This site asks a binder to cover nonpolar side chains and cysteines while also satisfying exposed backbone groups and a scattering of glutamates and arginines. It belongs to a B box-type domain-containing protein from the Asgard group, and the binder is an antibody Fv.

Target: MYHVAASSCEICGEDEMHLVSCKMCGAYVCPQCVTHDTQLCLNCVEARCQICGEYLASRACNICGRLVCEDHGMKVDESTICDYCRKREA

Starting Fv: VH: QVQLVQSGAEVKKPGASVKVSCKASGYSFYAAYIHWVRQAPGQGLEWMGTILPLLKMENYAQKFQGRVSMTRDTSTSTVYMELSSLRYEDTAVYYCARGPPNIGSDEPPSSGFQMAYWGQGTLVTVSS VL: QSVLTQPASVSGSPGQSITISCTGTSSDVLRYDLVSWYQQHPGKAPKLMIYEVSKRPSGVSSRFSGSKSGNTASLTISGLQAEDEADYYCFSLASGLTWVFGGGTKLTVL

Predicted structure:
Amino acid sequence: MYHVAASSCEICGEDEMHLVSCKMCGAYVCPQCVTHDTQLCLNCVEARCQICGEYLASRACNICGRLVCEDHGMKVDESTICDYCRKREA
Amino acid sequence: QVQLVQSGAEVKKPGASVKVSCKASGYSFYAAYIHWVRQAPGQGLEWMGTILPLLKMENYAQKFQGRVSMTRDTSTSTVYMELSSLRYEDTAVYYCARGPPNIGSDEPPSSGFQMAYWGQGTLVTVSS
Amino acid sequence: QSVLTQPASVSGSPGQSITISCTGTSSDVLRYDLVSWYQQHPGKAPKLMIYEVSKRPSGVSSRFSGSKSGNTASLTISGLQAEDEADYYCFSLASGLTWVFGGGTKLTVL
Repeated sequence: MYHVAASSCEICGEDEMHLVSCKMCGAYVCPQCVTHDTQLCLNCVEARCQICGEYLASRACNICGRLVCEDHGMKVDESTICDYCRKREA
Repeated sequence: QVQLVQSGAEVKKPGASVKVSCKASGYSFYAAYIHWVRQAPGQGLEWMGTILPLLKMENYAQKFQGRVSMTRDTSTSTVYMELSSLRYEDTAVYYCARGPPNIGSDEPPSSGFQMAYWGQGTLVTVSS
Repeated sequence: QSVLTQPASVSGSPGQSITISCTGTSSDVLRYDLVSWYQQHPGKAPKLMIYEVSKRPSGVSSRFSGSKSGNTASLTISGLQAEDEADYYCFSLASGLTWVFGGGTKLTVL
């Protein structure tokens, strides 16, 4: 869904008459800052869990830096080890 | 296209602090690690640490623990590296760097510690 | 001295292949296949040539390849060209969940 009134893209800052809402975060963005097939803004594309792609990442792997949701990283105290790095330790 | 533009050269006295900025253009600033790497004249590269703005995480090399602070300003797409208690041996070019956009086409997905994009460098000179 | 050891210099003639090594002081240093390689020409910022041991970024010549065997990562440059003359650094996870560069290797093309 888009707004017809002019406003700024929440990602690039360009004024745009036809902003699109991101299906994951709700940000209003221009067509250049959203995926056409899934309607995700570029920030959400970058910030989603790298294991499943279904949810925004809430933690980062302390070994390799991969972004993961709560379901795809093992918590060790305040640290996270992602599923890929955990396999390498086994 | 991702670009990293750093603040200009600085001259500081021993014991002072320096704060170097790194302004990102591009749509992946928030979810990308921003690394800081320095290079003293005639020397090799030295990793200082990293910041991940999305999750407000910082990780510093042990050598700099207690002297370095990395912060972000989301409204300006800028990260900062501040180095305190400067010494003559801190004279170096300081770089910021980041990984490519995390599009997820790799299997396994790319790690966050590859530095595909680099700022132009900031010379910090520590002298009396 | 870095926990990643590289030769100080290597040399080769145009058209030859050369290999630059990067050896960890312990098995933990190269364990996770997270080695990357950077090329640096004088006065310029480093450029990423290889990441995650053997992956090549878009825009990097296929003459550059990477491998790892045991506790040693290698950067191989085939069809050596004059513009390959530069400093080369490996970069990997060190103990304590921190990252470190190797000491660097000056490549001379003779």

Numbering runs sequentially along each chain. All structures and outcomes here are computed predictions, untested by experiment. Each variant is built on the baseline, the best design so far, and compared with it.

## Variant 1

The heavy-chain substitutions are Asn102→Tyr, Pro108→Arg, Pro109→Gly and Ser110→Tyr, in a CDR-H3 stretch touching target Glu46, Gln50, Arg66 and Tyr84. Computed binding holds level, so the baseline stays. Both tyrosines rest against target Gln50 and the loop still hydrogen-bonds to Arg66, perhaps offsetting these positions' lost contacts with Glu46 and Tyr84.

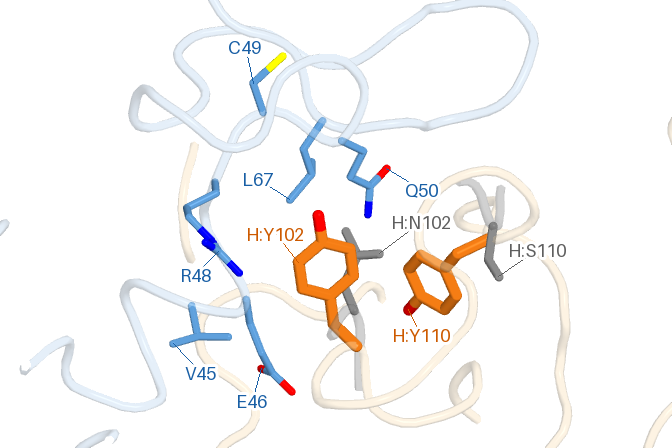
Heavy-chain Asn102→Tyr and Ser110→Tyr near target Glu46 and Gln50, with old side chains gray, new ones orange and target residues blue. Each close-up shows one of several predicted models, with close polar atoms joined by dashes; only those that persist from model to model count as bonds in the text.

## Variant 2

Heavy-chain Pro108→Ile changes a contact with target Tyr84, and light-chain Asp33→Gln replaces the salt-bridge partner of target Arg88. The variant ties in silico and is set aside. Isoleucine keeps the Tyr84 contact while glutamine finds no lasting partner, suggesting that the salt bridge is dispensable.

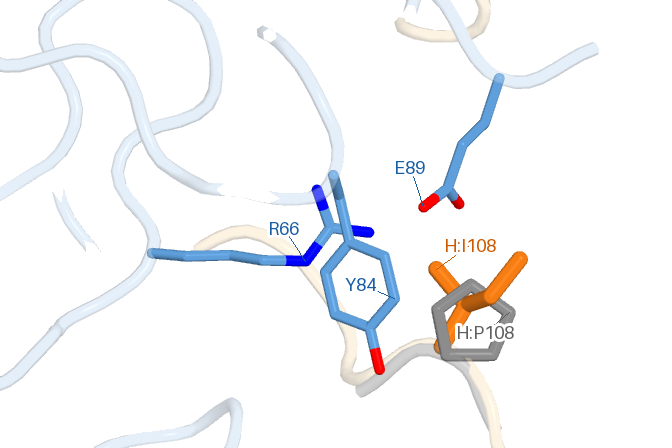
Heavy-chain Pro108→Ile with target Arg66, Tyr84 and Glu89.

## Variant 3

Heavy-chain Tyr27→His alters a residue lying against target Ile11 and Leu42. Light-chain Arg31→Phe, Tyr32→Trp and Asp33→Leu rework CDR-L1 where it meets target Ile63, Arg88 and Glu89. Predicted binding is about the same, and nothing is kept. Tryptophan covers target Ile63 and Cys85 and leucine leans on Arg88, apparently an even trade of polar bonds for packing.

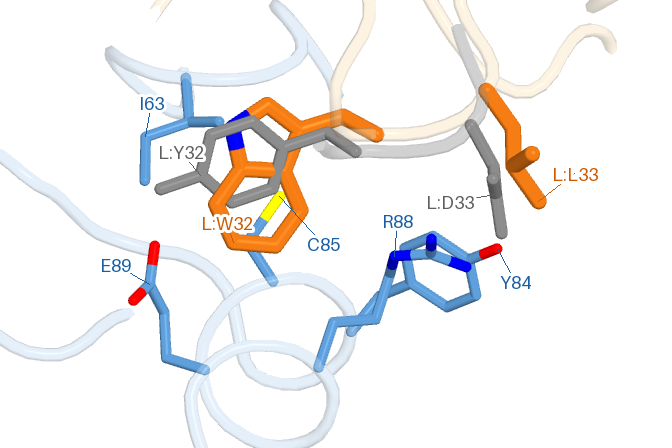
Light-chain Tyr32→Trp and Asp33→Leu with target Ile63, Cys85, Arg88 and Glu89.

## Variant 4

Heavy-chain Tyr27→Leu, Leu55→Ala and Pro109→Ile accompany light-chain Asp33→Val. The old leucine, in CDR-H2, lies along the target strand from Ser58 to Ala60, while the others' partners include target Leu42, Gln50 and Arg88. The set is predicted to weaken binding and is dropped. No reliable pose emerges, so contacts cannot explain why, though alanine would offer the strand less surface.

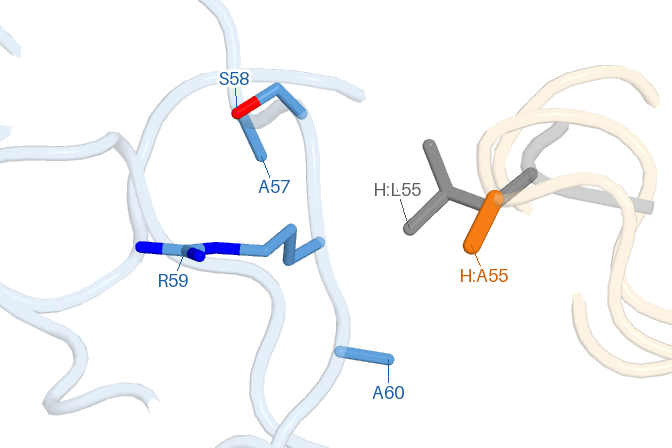
Heavy-chain Leu55→Ala beside target Ala57 to Ala60.

## Variant 5

Heavy-chain Leu55→Phe enlarges that same strand contact, and heavy-chain Pro101→Leu replaces a residue grazing target Glu46. Computed binding goes up, and both enter the baseline. Phenylalanine keeps the old contacts and adds target Ala57, whereas the new leucine still only grazes Glu46. Broader coverage by the flat ring is the likelier cause, although neither substitution is tested alone.

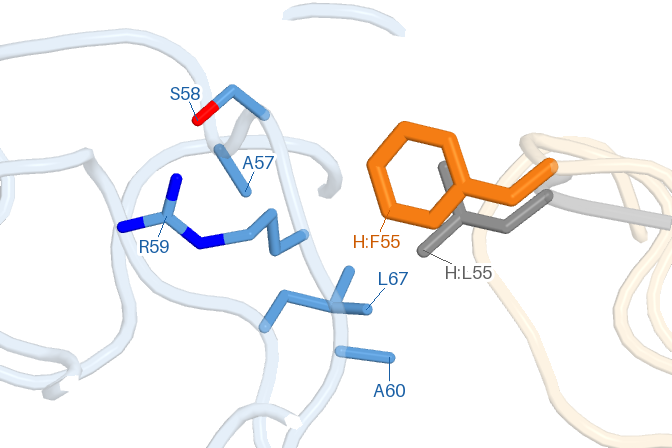
Heavy-chain Leu55→Phe with target Ala57 to Ala60 and Leu67.

## Variant 6

Heavy-chain Ser28→Thr and Gly104→Arg join light-chain Arg31→Asn and Trp99→Ile. In the baseline, the serine hydrogen-bonds to target Asn43 and the glycine has no steady partner. The light-chain arginine meets target Arg88 and Glu89, and the tryptophan brushes Ile63 and Cys64.

This variant outperforms in silico and becomes the baseline. The new residues hardly touch the target, so the benefit may be indirect. Heavy-chain Tyr30 gains target Ala47 and light-chain Leu93 gains target Cys64, even as light-chain polar bonds to target Arg88 and Glu89 disappear.

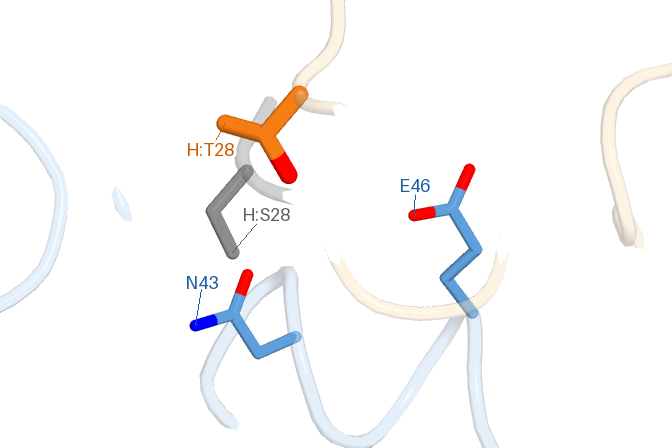
Heavy-chain Ser28→Thr with target Asn43 and Glu46.

## Variant 7

Heavy-chain Pro109→Asn, Ser110→Pro and Phe113→Thr come with light-chain Ile99→Trp, a reversion at a disengaged position. The old proline and serine adjoin target Gln50 and Arg66, and the phenylalanine covers Gly65. The variant is predicted to bind worse and is discarded. Heavy-chain position 109 loses its backbone hydrogen bond to target Arg66, and threonine falls short of Gly65. Either loss could contribute.

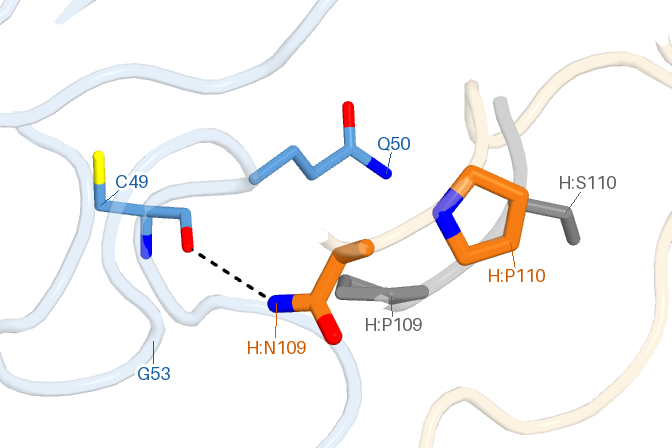
Heavy-chain Pro109→Asn and Ser110→Pro near target Cys49, Gln50 and Gly53, with the old binder overlaid on the new pose.

## Variant 8

Heavy-chain Arg104→Ala trims a residue with no stable contact, and light-chain Leu97→Val shortens a CDR-L3 residue resting on target Asn62 and Cys64. Computed binding goes down, leaving the baseline in place. Valine holds neither contact, and light-chain Leu93 also leaves target Cys64, so leucine's extra reach probably matters.

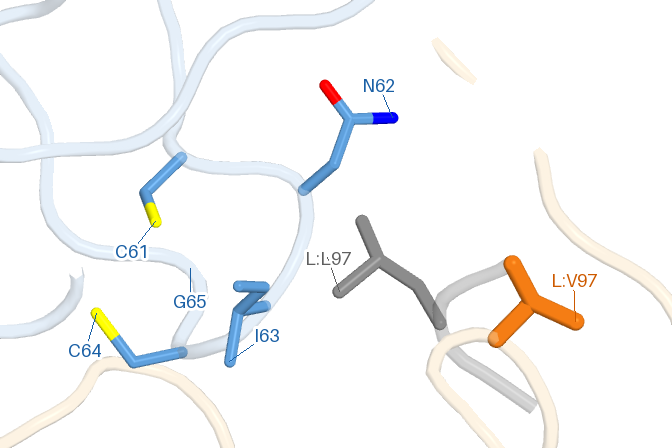
Light-chain Leu97→Val with target Cys61 to Gly65.

## Variant 9

Heavy-chain Tyr30→Ile and Phe55→Val replace two rings, the first against target Asn43 and Ala47, the second along Ala57 to Arg59. The pair underperforms in silico and is not kept. Isoleucine loses target Ala47 and valine loses Ala57, which suggests that compact branched side chains cover too little here.

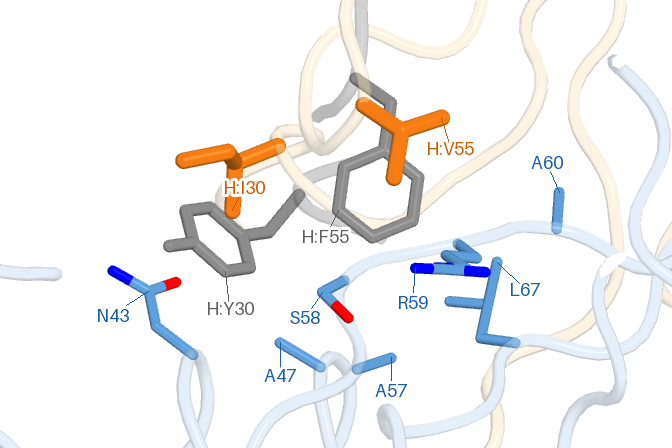
Heavy-chain Phe55→Val and Tyr30→Ile with target Asn43, Ala47 and Ala57 to Ala60.

## Variant 10

The heavy-chain substitutions are Thr28→Ser, Leu52→Ile, Asn102→Pro and Pro109→Ser. The first two positions only skim the target. The asparagine hydrogen-bonds to the backbone of target Glu46 and Arg48, and the old proline engages Gln50 and Arg66.

Computed binding goes down sharply, and the baseline stands. Those hydrogen bonds vanish: the new proline, which has no donor, merely rests on target Val45 and Glu46, and heavy-chain Ser109 scarcely reaches Gln50. Losing both loop anchors together plausibly explains the drop.

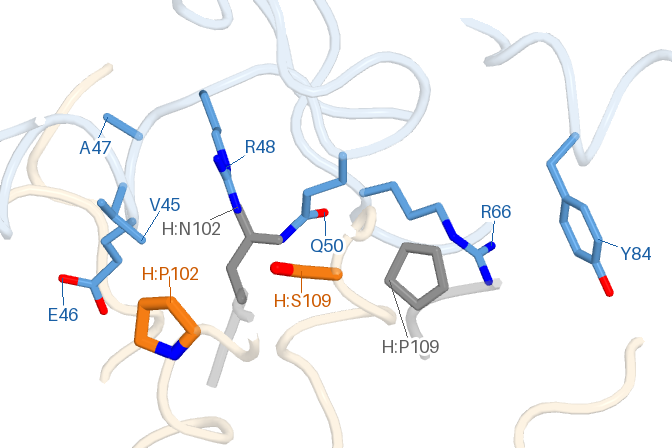
Heavy-chain Asn102→Pro and Pro109→Ser with target Glu46, Arg48, Gln50 and Arg66.

## Variant 11

Heavy-chain Tyr33→Asn is paired with heavy-chain Ser105→Pro. The tyrosine, in CDR-H1, hydrogen-bonds to the backbone of target Gly65 and covers it and Leu67, while the serine has no regular partner. The variant is predicted to bind far worse and is rejected. Its pose is too uncertain to read, leaving both the missing ring and a stiffened CDR-H3 as possible causes.

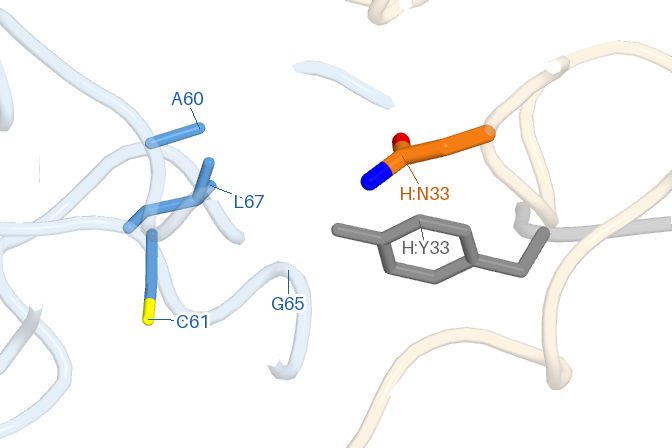
Heavy-chain Tyr33→Asn with target Ala60, Gly65 and Leu67.

## Variant 12

Heavy-chain Leu52→Ile and Phe113→Ser combine with light-chain Tyr32→Asn and Leu97→Thr. The first position brushes target Leu67, and the other three enclose target Asn62 to Gly65. This set underperforms badly in silico and is dropped. There is no dependable pose to inspect, but small polar side chains would likely cover that segment poorly.

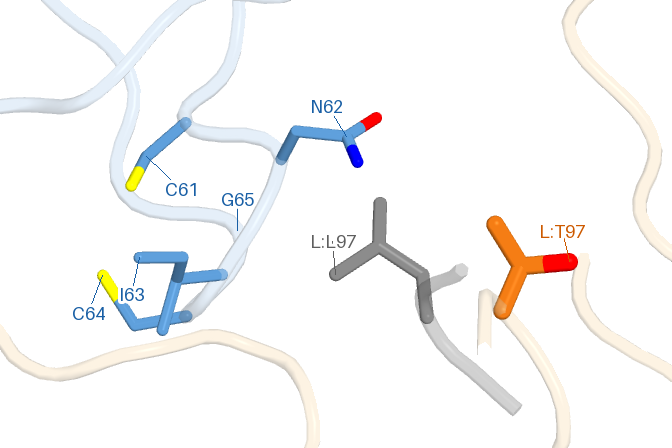
Light-chain Leu97→Thr near target Cys61 to Gly65, with the variant overlaid on the earlier design's pose.

## Variant 13

Heavy-chain Tyr33→Phe removes the hydroxyl bonded to target Gly65, and heavy-chain Pro109→Asn removes the ring lying on target Gln50. Together they are predicted to weaken binding, so neither is kept. Phenylalanine still covers Gly65 but loses the hydrogen bond and target Leu67. Asparagine retains the backbone bond to target Arg66 but leaves Gln50. The hydroxyl probably helps, though its share is not isolated.

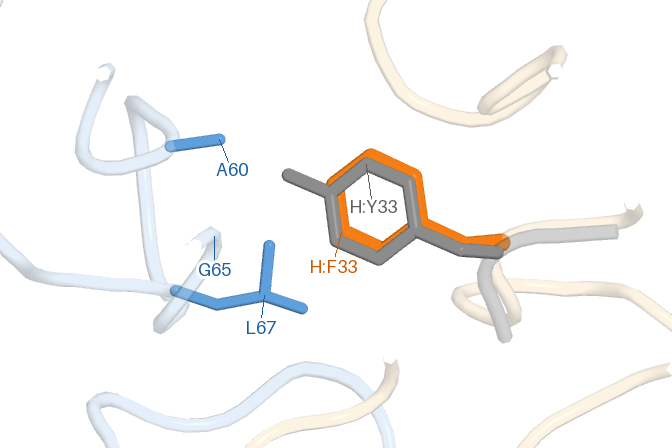
Heavy-chain Tyr33→Phe with target Ala60, Gly65 and Leu67.

## Variant 14

Heavy-chain Leu101→Asp and light-chain Asp33→Gly alter glancing contacts with target Glu46 and Arg88. Heavy-chain Phe113→Tyr and light-chain Leu34→Pro alter firmer ones with target Gly65 and Cys64. Predicted binding barely moves, and the baseline remains. Tyrosine and proline preserve the firmer contacts, which may explain the tolerance.

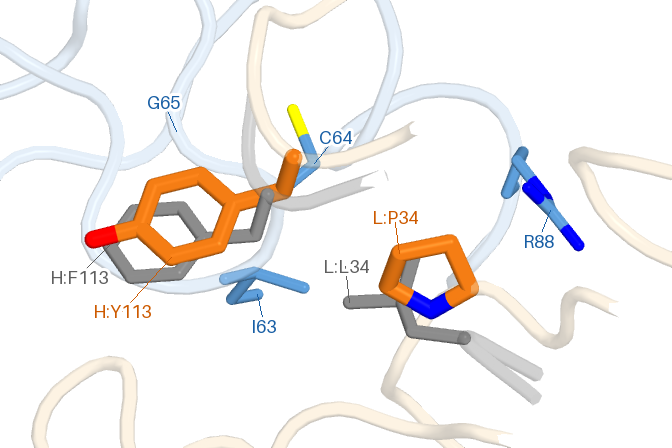
Light-chain Leu34→Pro and heavy-chain Phe113→Tyr with target Ile63, Cys64 and Gly65.

## Variant 15

Heavy-chain Tyr27→Trp, Ile103→Leu and Gly112→Pro accompany the light-chain reversion Asn31→Arg. In the baseline, the glycine grazes target Cys64 and the others lack steady contacts. The combination is predicted to strengthen binding, and all four are kept.

Tryptophan lies against target Leu42 and Glu46 and hydrogen-bonds to the latter, while proline settles on Gly65 and Arg66. The leucine and arginine touch only lightly. The gain likely reflects the indole, which offers both surface and a donor, and the added proline packing.

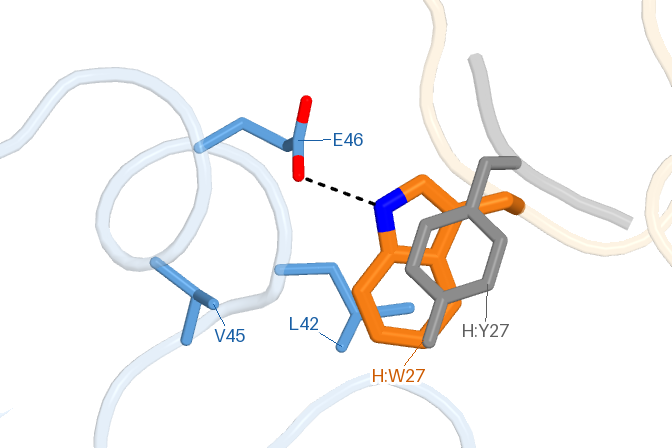
Heavy-chain Tyr27→Trp with target Leu42, Val45 and Glu46.

## What the predictions favor

Variant 15 is the best design overall. It is predicted to bind far better than the start, with moderate confidence in its interface. It carries heavy-chain Tyr27→Trp, Ser28→Thr, Leu55→Phe, Pro101→Leu, Ile103→Leu, Gly104→Arg and Gly112→Pro, plus light-chain Trp99→Ile.

Final Fv: VH: QVQLVQSGAEVKKPGASVKVSCKASGWTFYAAYIHWVRQAPGQGLEWMGTILPLFKMENYAQKFQGRVSMTRDTSTSTVYMELSSLRYEDTAVYYCARGPLNLRSDEPPSSPFQMAYWGQGTLVTVSS VL: QSVLTQPASVSGSPGQSITISCTGTSSDVLRYDLVSWYQQHPGKAPKLMIYEVSKRPSGVSSRFSGSKSGNTASLTISGLQAEDEADYYCFSLASGLTIVFGGGTKLTVL

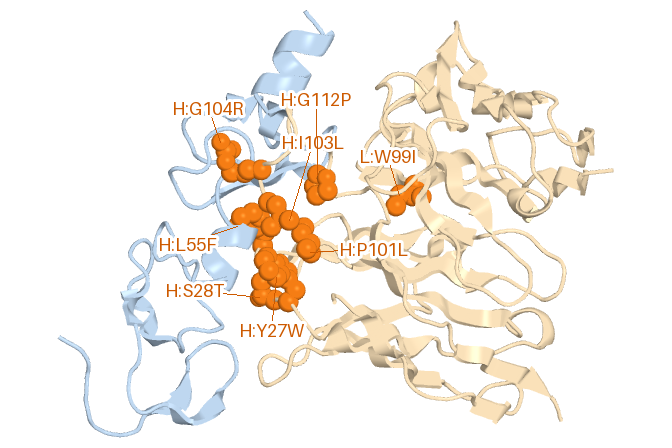
The final complex, with the target pale blue, the binder pale orange and side chains that differ from the start as orange spheres.

Because substitutions come in groups, preferences at single positions are inferences. The predictions favor broad aromatic heavy-chain side chains: Trp27 on target Leu42 and Glu46, Tyr30 on target Asn43 and Ala47, Phe55 along target Ala57 to Arg59, and phenylalanine or tyrosine at 113 over target Gly65. Around target Asn62 to Cys64, they favor packing by light-chain Tyr32, Leu93 and Leu97.

They also favor hydrogen bonds to the target backbone from heavy-chain Tyr33 and Asn102, with heavy-chain Pro109 and Pro112 beside target Arg66. Heavy-chain positions 102 and 109 do tolerate tyrosine and glycine in one jointly altered loop.

In the final model, heavy-chain Arg98 pairs with target Glu46 and light-chain Glu52 with target Arg66, though neither is tested by substitution. The salt bridge to target Arg88 appears optional. The changes to avoid are shrinking heavy-chain positions 30, 33, 55 or 113, shortening light-chain Leu97, removing the heavy-chain Tyr33 hydroxyl, and placing proline at heavy-chain position 102.